The target is a CBS domain-containing protein from Bacillaceae, and the sequence shown may be one domain of it. CBS domains commonly bind adenine nucleotides. The binder is a nanobody of 113 residues. Both chains are numbered sequentially from their first residue, so the nanobody's numbers follow no antibody scheme.

Target sequence: MPTLREYMTTSLATVPSSADLYTLAKQMKEYDIGFLPVVENDKSKYTGVVTDRDIVVKGLAKESAENVTASDILTEDVVTGNPDMNVEDAASLMQENQIRRLLVIENEHVKGVVSLGDLSADGERSLAGNIMGEISKGYGNN

Starting design: QVQLQESGGGLVQAGGSLRLSCAASGNTFGINLMGWYRQAPGKEREFVAAIYEAGHAKYADSVKGRFTISRDNAKNTVYLQMNSLKPEDTAVYYCASNDKRYWGQGTQVTVSS

Computed backbone of the complex, before any changes:
């Protein structure tokens, strides 16, 4: 049974816990992503995730945003997987929690990320065929 | 934005081989799954092969055993080695990434009998 180790990408953008709001927003813009894993001390220990919503609600909504860092606003209770988790279990976990991306963590280190489309038969069917309709909206009528 | 550039197409005799390349450029961050589709005249575009960043590969039944997909992550390039080519393989071959969000312009492969 294939595992997340075979399906994940290691192309990750992470930020240190000391990153300020400007750095967080800039990284999200640069990589076109809505969340960033937060790591401590030279990208070694995973501590949580900062989302674009966290920046607005927990950061910018404060009376003074000048000294707000990733550690001040991160979310710790994020569903994650591990590299040895099989693909079917990971897909079920993501569907149950209504998430489109799953961080892959091992020994408190970020190892990779997978999307629901990367996993399961639904992802394979989406890549394996030219289905008129939903896929055409994102592709065929450029 | 990601740009995909195919190369390596051409005319080949049945039983011959070709190697297609697809180089990704631009903002290639986070691209995991890349692959090949093809479209013969009068037919719909169909899946050929795909490969994950980690090296896991998938193939359409019609090409298993004859085609091999591979990937050089350092060059952001995916290759399709096509062996034992048949006239039925004649098509425009398109590179695709991110669940068909990005497409190349296509490269013509023609297999004569």
């Amino acid at each position: 049974m294939p595992t997340l180790r075979e399906y994940m990408t290691t192309s990750l953008a992470t930020v240190p816990s000391s990153a300020d709001l400007y750095t967080l927003a800039k990284q999200m813009k640069e990589y076109d992503i809505g969340f960033l894993p937060v790591v401590e001390n030279d990208k070694s220990k995973y501590t949580g995730v900062v989302t674009d919503r966290d920046i607005v609600v927990k950061g910018l909504a404060k009376e003074s945003a000048e000294n707000v860092t990733a550690s001040d606003i991160l979310t710790e209770d994020v569903v994650t997987g591990n590299p040895d988790m099989n693909v079917e279990d990971a897909a079920s976990l993501m569907q149950e929690n209504q998430i489109r991306r799953l961080l892959v963590i091992e020994n408190e280190h970020v190892k990779g990320v997978v999307s629901l489309g990367d996993l399961s038969a639904d992802g394979e069917r989406s890549l394996a065929g030219n289905i008129m309709g939903e896929i055409s909206k994102g592709y065929g009528n450029n | 934005q990601v740009q995909l550039q195919e190369s390596g197409g051409g005319l080949v005799q049945a039983g011959g081989s070709l190697r297609l390349s697809c180089a990704a450029s631009g903002n290639t961050f986070g691209i995991n799954l890349m692959g090949w589709y093809r479209q013969a005249p009068g037919k719909e575009r169909e899946f050929v092969a795909a490969i994950y960043e980690a090296g896991h590969a998938k193939y359409a039944d019609s090409v298993k055993g004859r085609f091999t997909i591979s990937r050089d992550n350092a060059k952001n390039t995916v290759y399709l080695q096509m062996n034992s080519l048949k006239p039925e393989d004649t098509a425009v071959y398109y590179c695709a990434s991110n669940d068909k969000r990005y497409w190349g312009q296509g490269t013509q492969v023609t297999v004569s009998s």

The starting design sits mainly on its first two CDR loops. In CDR1, phenylalanine 29 lies against the target's Ser11, Leu12, Ala13 and Tyr31, while the asparagine 27 side chain hydrogen-bonds to the backbone of the target's Glu30. Asparagine 32 bonds to the target's Asp118 and to the backbone of its Tyr7. In CDR2, tyrosine 52 and histidine 56 meet the target's Tyr7, and glutamate 53 bonds to Thr9, Thr10 and Ser11 of the target. Framework residues tyrosine 37 and phenylalanine 47 rest on the target's Leu127. Every verdict below condenses how a structure prediction model sees the interface; none comes from a laboratory.

The first mutant carries two CDR1 replacements, asparagine 27 to histidine and phenylalanine 29 to lysine, at the two positions just described. The modelled interaction gets weaker, and the starting design remains the best design so far. Histidine 27 keeps the bond to the backbone of the target's Glu30, and lysine 29 forms a salt bridge with Glu30, but the pose shifts and lysine touches only Tyr31 of the old nonpolar patch. Probably the new charge does not repay the lost hydrophobic contact.

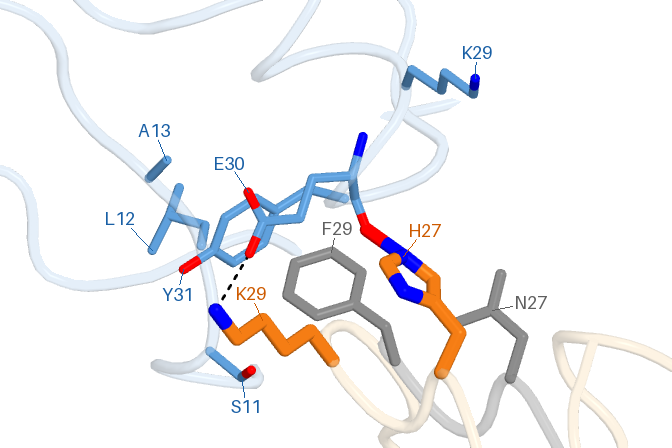
Phenylalanine 29 to lysine and asparagine 27 to histidine, near the target's Leu12, Ala13, Glu30 and Tyr31; old side chains are gray, new ones orange and target residues blue. In every panel, a dashed line is a polar contact in that particular model; the description keeps to bonds found in a majority of the models.

The next mutant combines glycine 30 to alanine in CDR1, where glycine only grazes the target's Ser11, with lysine 100 to phenylalanine in CDR3, where lysine makes slight contact with the target's Ser126 and Leu127. Here the modelled interaction gets much weaker, and the pair is dropped. The model no longer settles on a binding pose, and such slight contacts do not explain why.

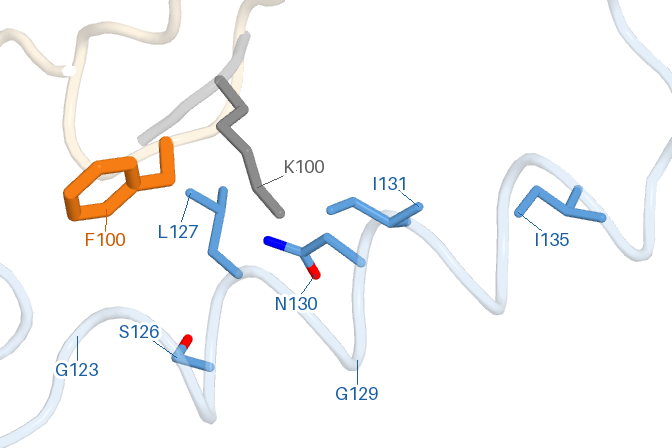
Lysine 100 to phenylalanine, near the target's Ser126 and Leu127.

Phenylalanine 29 to isoleucine is then paired with histidine 56 to aspartate. Histidine 56, in CDR2, both hydrogen-bonds to the target's Tyr7 and lies against it. The modelled interaction gets much weaker again, with no reliable placement, and the best design so far is unchanged. Aspartate's negative charge may suit this neighbourhood poorly, since the target's Glu6 is close by, but the pair does not separate the two effects.

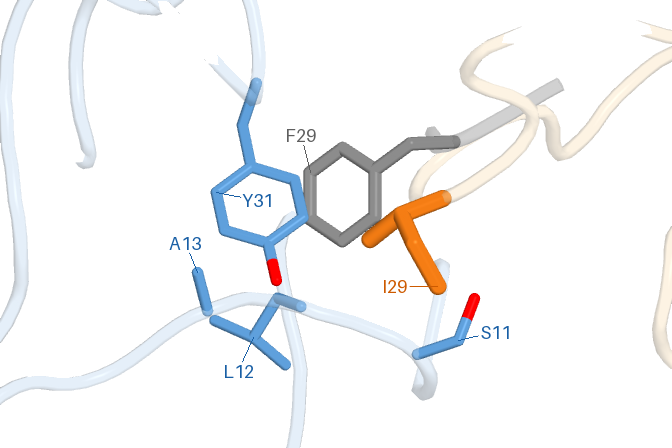
Phenylalanine 29 to isoleucine, near the target's Ser11, Leu12, Ala13 and Tyr31.

Another double mutant has asparagine 27 to proline and tyrosine 52 to lysine. Tyrosine 52, in CDR2, packs against the target's Tyr7 and Asp118, and its side chain bonds to the backbone of Asp118. Much weaker is the verdict on the modelled interaction, and neither replacement is kept. The predicted pose dissolves. Proline's side chain cannot make asparagine's hydrogen bond, and lysine has no aromatic ring; either loss may contribute.

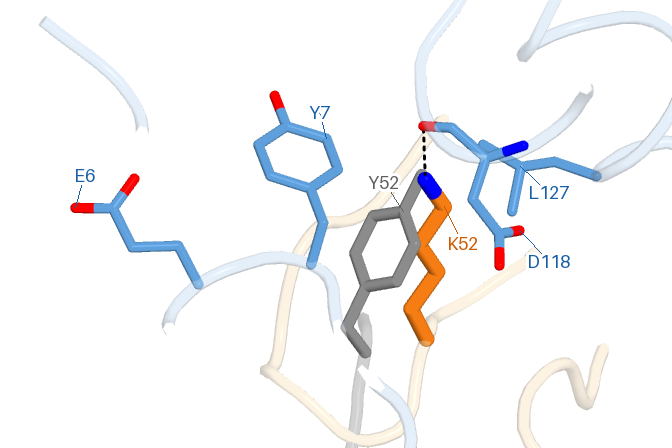
Tyrosine 52 to lysine, near the target's Tyr7 and Asp118.

Tyrosine 52 to histidine comes alone, so its effect can be read directly. The modelled interaction gets much weaker, and tyrosine stays. No dependable pose remains from which to read new contacts. Histidine is smaller and more polar than tyrosine, and probably fills the space beside the target's Tyr7 and Asp118 less well.

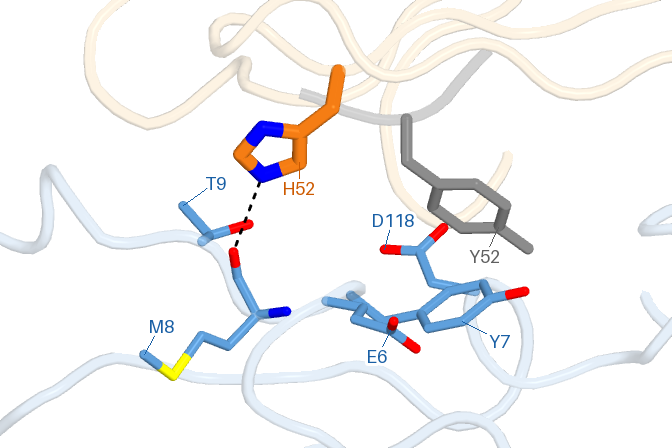
Tyrosine 52 to histidine, near the target's Tyr7, Thr9 and Asp118.

Two CDR1 neighbours change next: glycine 30 to aspartate and isoleucine 31 to methionine. Glycine skims the target's Ser11, and isoleucine skims its Thr9. This mutant also has a much weaker modelled interaction, and the best design so far stands. The model loses its pose, and the small starting contacts offer no clear reason.

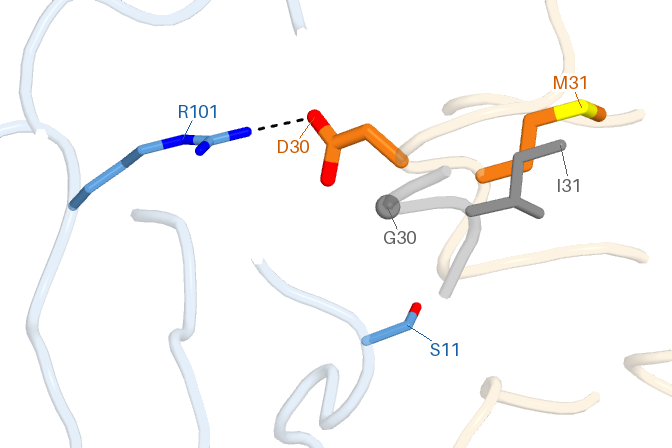
Glycine 30 to aspartate and isoleucine 31 to methionine, near the target's Ser11 and Arg101.

Tyrosine 52 to phenylalanine is joined by lysine 100 to tryptophan. The first keeps the aromatic ring but removes the hydroxyl; the second puts a large aromatic where lysine makes only slight contact. The modelled interaction gets much weaker, without a trustworthy pose, and the mutant is discarded. Phenylalanine cannot make tyrosine's side-chain bond to the backbone of the target's Asp118, which may matter, though tryptophan could equally be at fault.

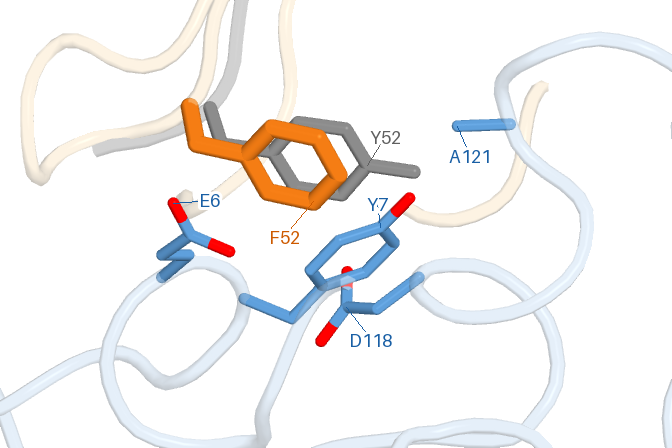
Tyrosine 52 to phenylalanine, near the target's Tyr7 and Asp118.

Histidine 56 to leucine is a single replacement, at the residue that bonds to and packs on the target's Tyr7. The modelled interaction gets stronger, and this mutant becomes the best design so far. The pose shifts; leucine gives up the hydrogen bond but still packs on Tyr7. A nonpolar side chain presumably suits that aromatic neighbour.

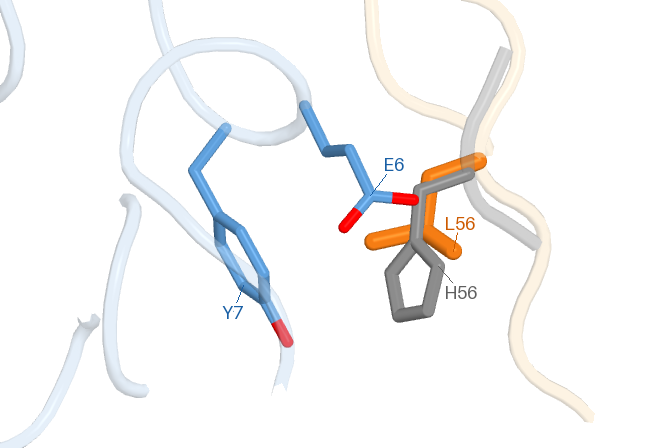
Histidine 56 to leucine, near the target's Glu6 and Tyr7.

In the shifted pose, asparagine 27 only brushes the target's Glu30, Tyr31 and Asp32, and glycine 30 its Thr9 and Ser11. The next mutant makes asparagine 27 to tyrosine and glycine 30 to glutamine. The modelled interaction gets much weaker, and leucine 56 alone is carried forward. No firm pose is left, and the previous contacts do not account for so large a drop.

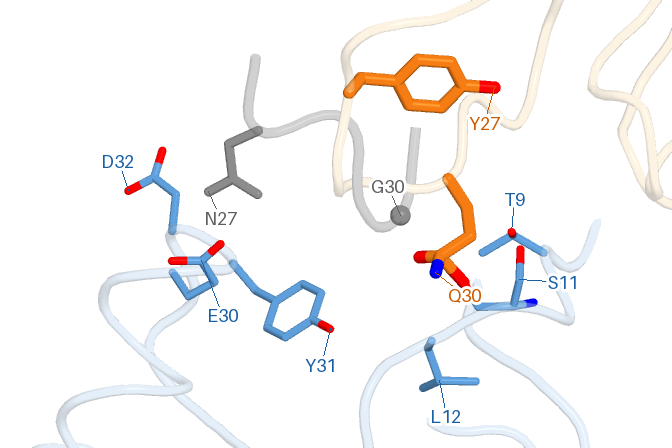
Glycine 30 to glutamine and asparagine 27 to tyrosine, near the target's Thr9, Ser11, Glu30 and Tyr31.

The same glycine is then replaced by tyrosine, together with phenylalanine 29 to isoleucine. Phenylalanine still covers the target's Ser11, Leu12, Ala13 and Tyr31. The modelled interaction gets stronger, and both replacements join the best design so far. Tyrosine 30 packs on the target's Leu12, Tyr31, Ile33 and Val113, its side chain bonds to the backbone of Ala13, and its backbone bonds to Ser11. Isoleucine keeps all the old contacts except Ser11, while glutamate 53 exchanges its bond to the Ser11 side chain for one to the Ser11 backbone. The large aromatic surface of tyrosine is a likely contributor, though the edits were not tested apart.

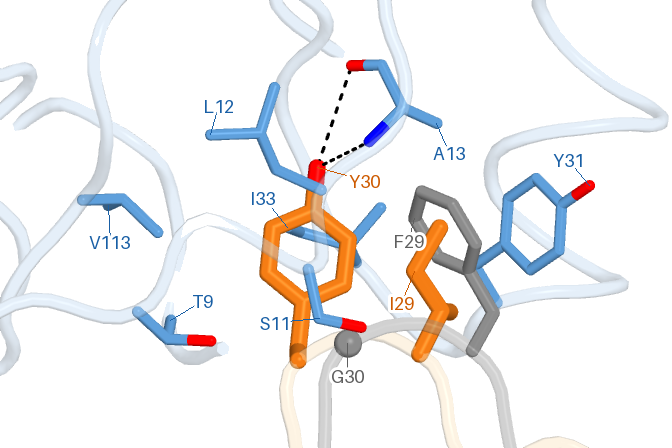
Glycine 30 to tyrosine and phenylalanine 29 to isoleucine, near the target's Ser11, Leu12, Ala13, Tyr31 and Val113.

Tyrosine 52 to lysine returns, now with leucine 56 to isoleucine; the old residues share the target's Tyr7, and tyrosine also holds Asp118. Once more the modelled interaction gets much weaker, and the best design so far is untouched. The pose is lost. Isoleucine is as nonpolar as leucine, so the missing aromatic ring at 52 is the likelier cause, but the pair cannot prove it.

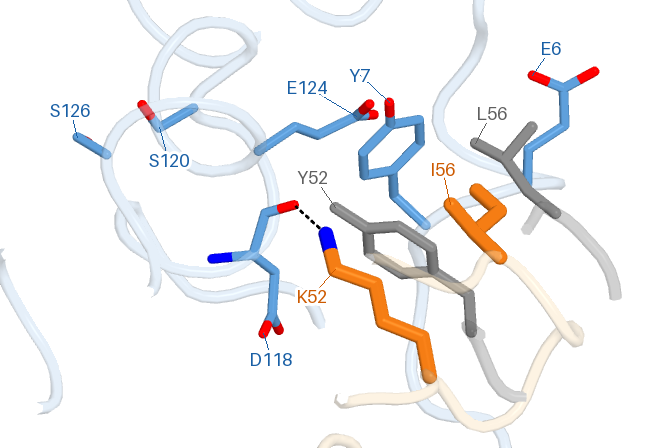
Tyrosine 52 to lysine and leucine 56 to isoleucine, near the target's Tyr7 and Asp118.

A single replacement, tyrosine 30 to glutamate, tests the newly extended CDR1 contact. The modelled interaction gets weaker, and tyrosine is retained. Glutamate forms a salt bridge with the target's Arg101, and the pose shifts. Glutamine 1, asparagine 27 and threonine 28 gain hydrogen bonds to the target, but isoleucine 29 leaves Ala13 and Tyr31. The charge pair probably does not replace tyrosine's broad contact.

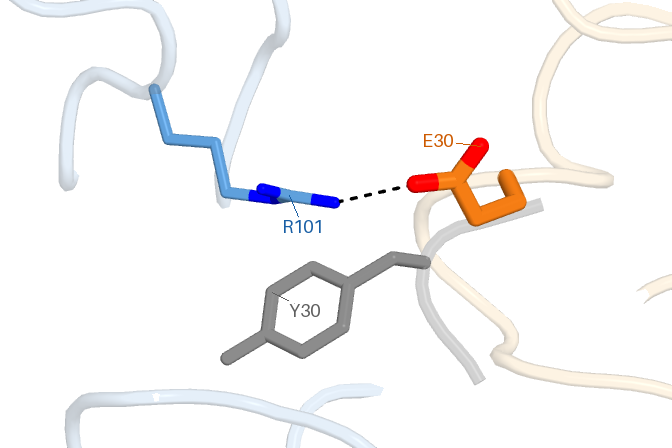
Tyrosine 30 to glutamate, near the target's Arg101, with the old binder laid onto the new pose.

Lysine 58 to tryptophan in CDR2 is combined with aspartate 99 to serine in CDR3. The lysine side chain bonds to the backbone of the target's Ser120 and packs on Asp122; the aspartate rests on Gly117. The modelled interaction gets much weaker, and the mutant is rejected. It has no settled pose. Tryptophan lacks lysine's positive charge beside the target's Asp122, a plausible but unisolated cause.

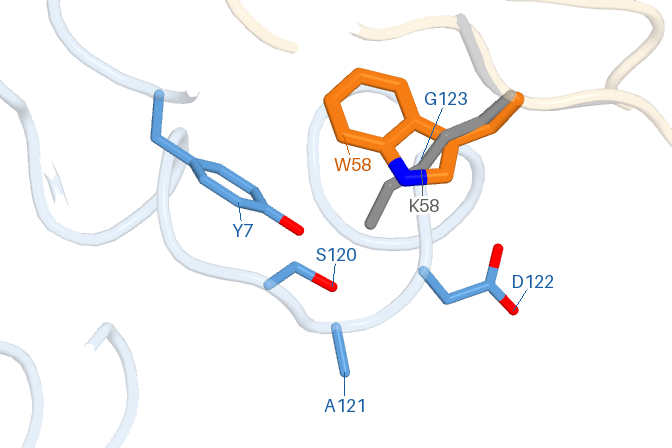
Lysine 58 to tryptophan, near the target's Ser120 and Asp122, with the mutant laid onto the earlier design's pose.

Leucine 33 to histidine accompanies arginine 101 to isoleucine. Leucine makes slight contact with the target's Asp118 and Ser126; the binder's arginine 101 pairs with the target's Asp32, although the target's own Arg101 lies near. The modelled interaction gets weaker, leaving the best design so far in place. Histidine 33 bonds to Asp118 and packs on Gly117, Asp118 and Ala121, but isoleucine 101 finds no steady partner, and phenylalanine 47 leaves the target's Glu124. Losing arginine's charge pair may outweigh histidine's gains.

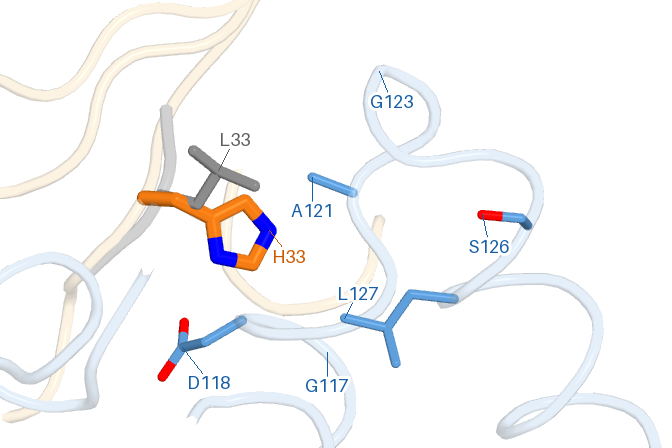
Leucine 33 to histidine, near the target's Gly117, Asp118 and Ala121.

Lysine 58 to serine isolates the CDR2 position that holds the target's Ser120 backbone and Asp122. With serine, the modelled interaction gets weaker, so lysine remains. Serine only grazes the target's Asp122, Gly123 and Glu124, probably because it is short and uncharged.

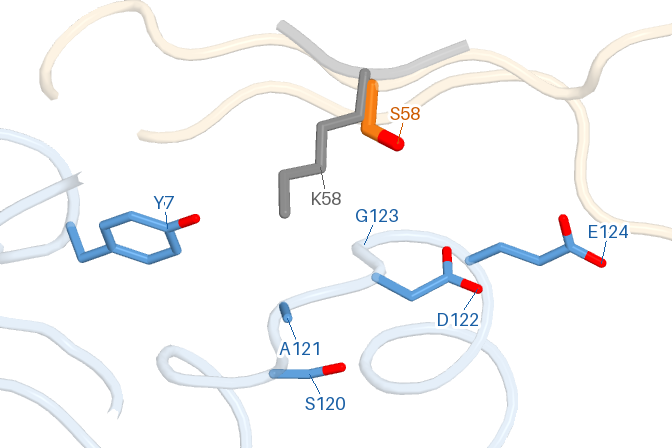
Lysine 58 to serine, near the target's Ser120, Asp122 and Gly123.

Both recent positions change together in the mutant with tyrosine 30 to isoleucine and lysine 58 to threonine. Tyrosine contributes its broad packing and Ser11 and Ala13 bonds, lysine its hold on Ser120. The modelled interaction gets much weaker, and neither replacement is accepted. The pose falls apart. Isoleucine lacks tyrosine's ring and hydroxyl, and threonine lacks lysine's length and charge; the shares of blame are unknown.

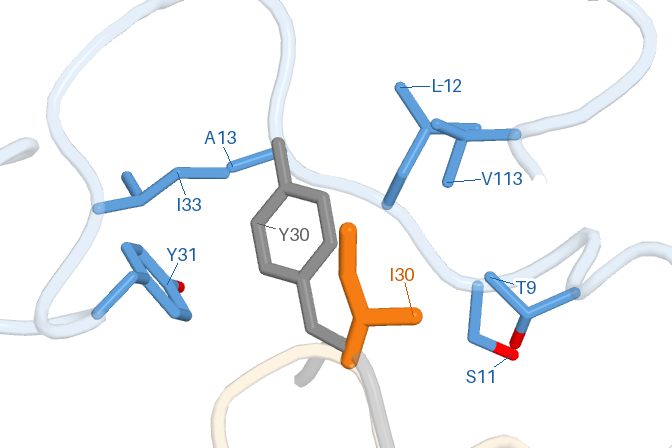
Tyrosine 30 to isoleucine, near the target's Ser11, Leu12, Ala13 and Val113.

Leucine 33 to valine is coupled with aspartate 99 to proline. Leucine still only skims the target's Asp118 and Ser126, and aspartate packs on Gly117. The modelled interaction gets stronger, and the pair enters the best design so far. Valine packs on the target's Leu127, and proline moves to Ser115. Nearby, the asparagine 98 side chain bonds to the backbone of Ser126, and arginine 101 to the backbones of Leu127 and Ala128. Valine's nonpolar contact may help, but the two edits cannot be ranked.

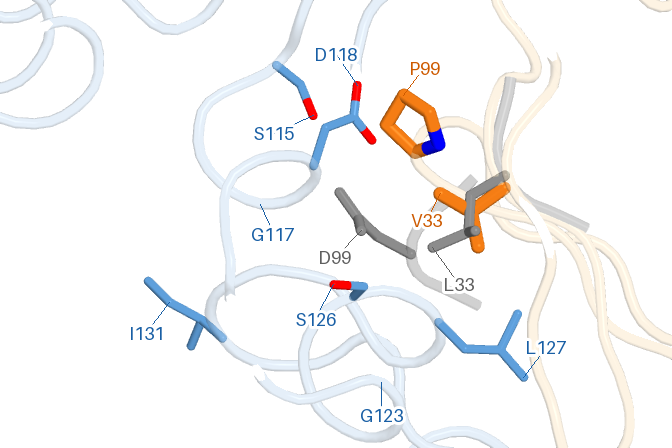
Aspartate 99 to proline and leucine 33 to valine, near the target's Ser115, Gly117, Ser126 and Leu127.

Isoleucine 29 to leucine is matched with leucine 56 to serine. Isoleucine covers the target's Leu12, Ala13 and Tyr31; leucine 56 covers its Tyr7. The modelled interaction gets much weaker, and the mutant is not adopted. Leucine 29 regains Ser11 but loses Ala13. Serine 56 bonds to the backbone of Glu6 and still touches Tyr7. Arginine 45 reaches the target's Met132, yet tyrosine 30 loses a backbone bond to Ser11, and arginine 101 its bond to Ala128. Serine's smaller nonpolar surface may be part of the reason.

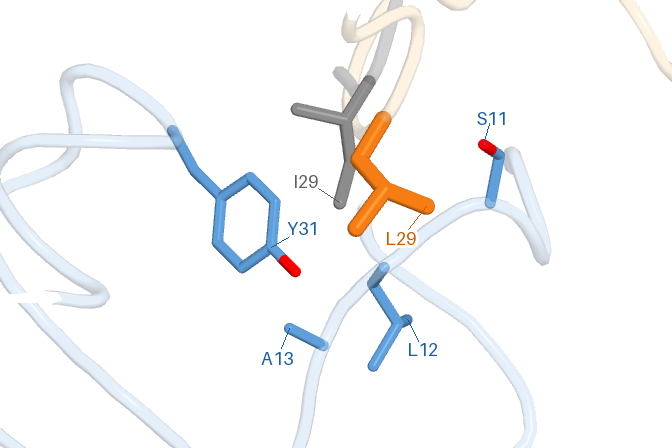
Isoleucine 29 to leucine, near the target's Ser11, Leu12, Ala13 and Tyr31.

The overall best is therefore the mutant with valine 33 and proline 99, which also carries isoleucine 29, tyrosine 30 and leucine 56. Its modelled interaction is much stronger than that of the starting design, and its predicted interface is confident.

Final design: QVQLQESGGGLVQAGGSLRLSCAASGNTIYINVMGWYRQAPGKEREFVAAIYEAGLAKYADSVKGRFTISRDNAKNTVYLQMNSLKPEDTAVYYCASNPKRYWGQGTQVTVSS

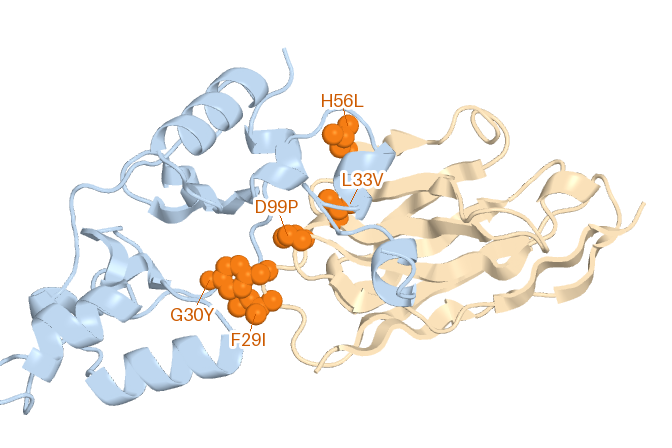
The whole final complex, with the target in pale blue, the binder in pale orange, and the side chains that differ from the start as orange spheres.

What the predictions favor is a binder that joins nonpolar packing to well-placed polar contacts. At position 29, a nonpolar side chain suits the target's Leu12, Ala13 and Tyr31; isoleucine appears in the best design, though it also appears in a failed pair. At position 30, tyrosine bridges the target's Ser11, Ala13 and Val113, and glutamate alone is weaker.

Position 52 calls for tyrosine: histidine alone fails badly, and the pairs containing lysine or phenylalanine fare no better. Position 56 favors leucine against the target's Tyr7, while aspartate and serine appear only in much weaker pairs. Position 58 wants lysine, since serine alone weakens the prediction. Asparagine 27 is best left alone, as every mutant that changes it is weaker, always with a second edit.

Around the target's Leu127, valine 33 adds to the packing of tyrosine 37 and phenylalanine 47, while asparagine 98 and arginine 101 hold the neighbouring backbone. Proline 99 arrives with valine, so its own value is uncertain. Lysine 100, which bonds to the backbone of the target's Tyr31 in the final model, is also safer kept: both pairs that make it aromatic lose the pose. Above all, the predictions advise against trading broad packing for a single new charge pair, and against removing the polar side chains that hold the target's backbone.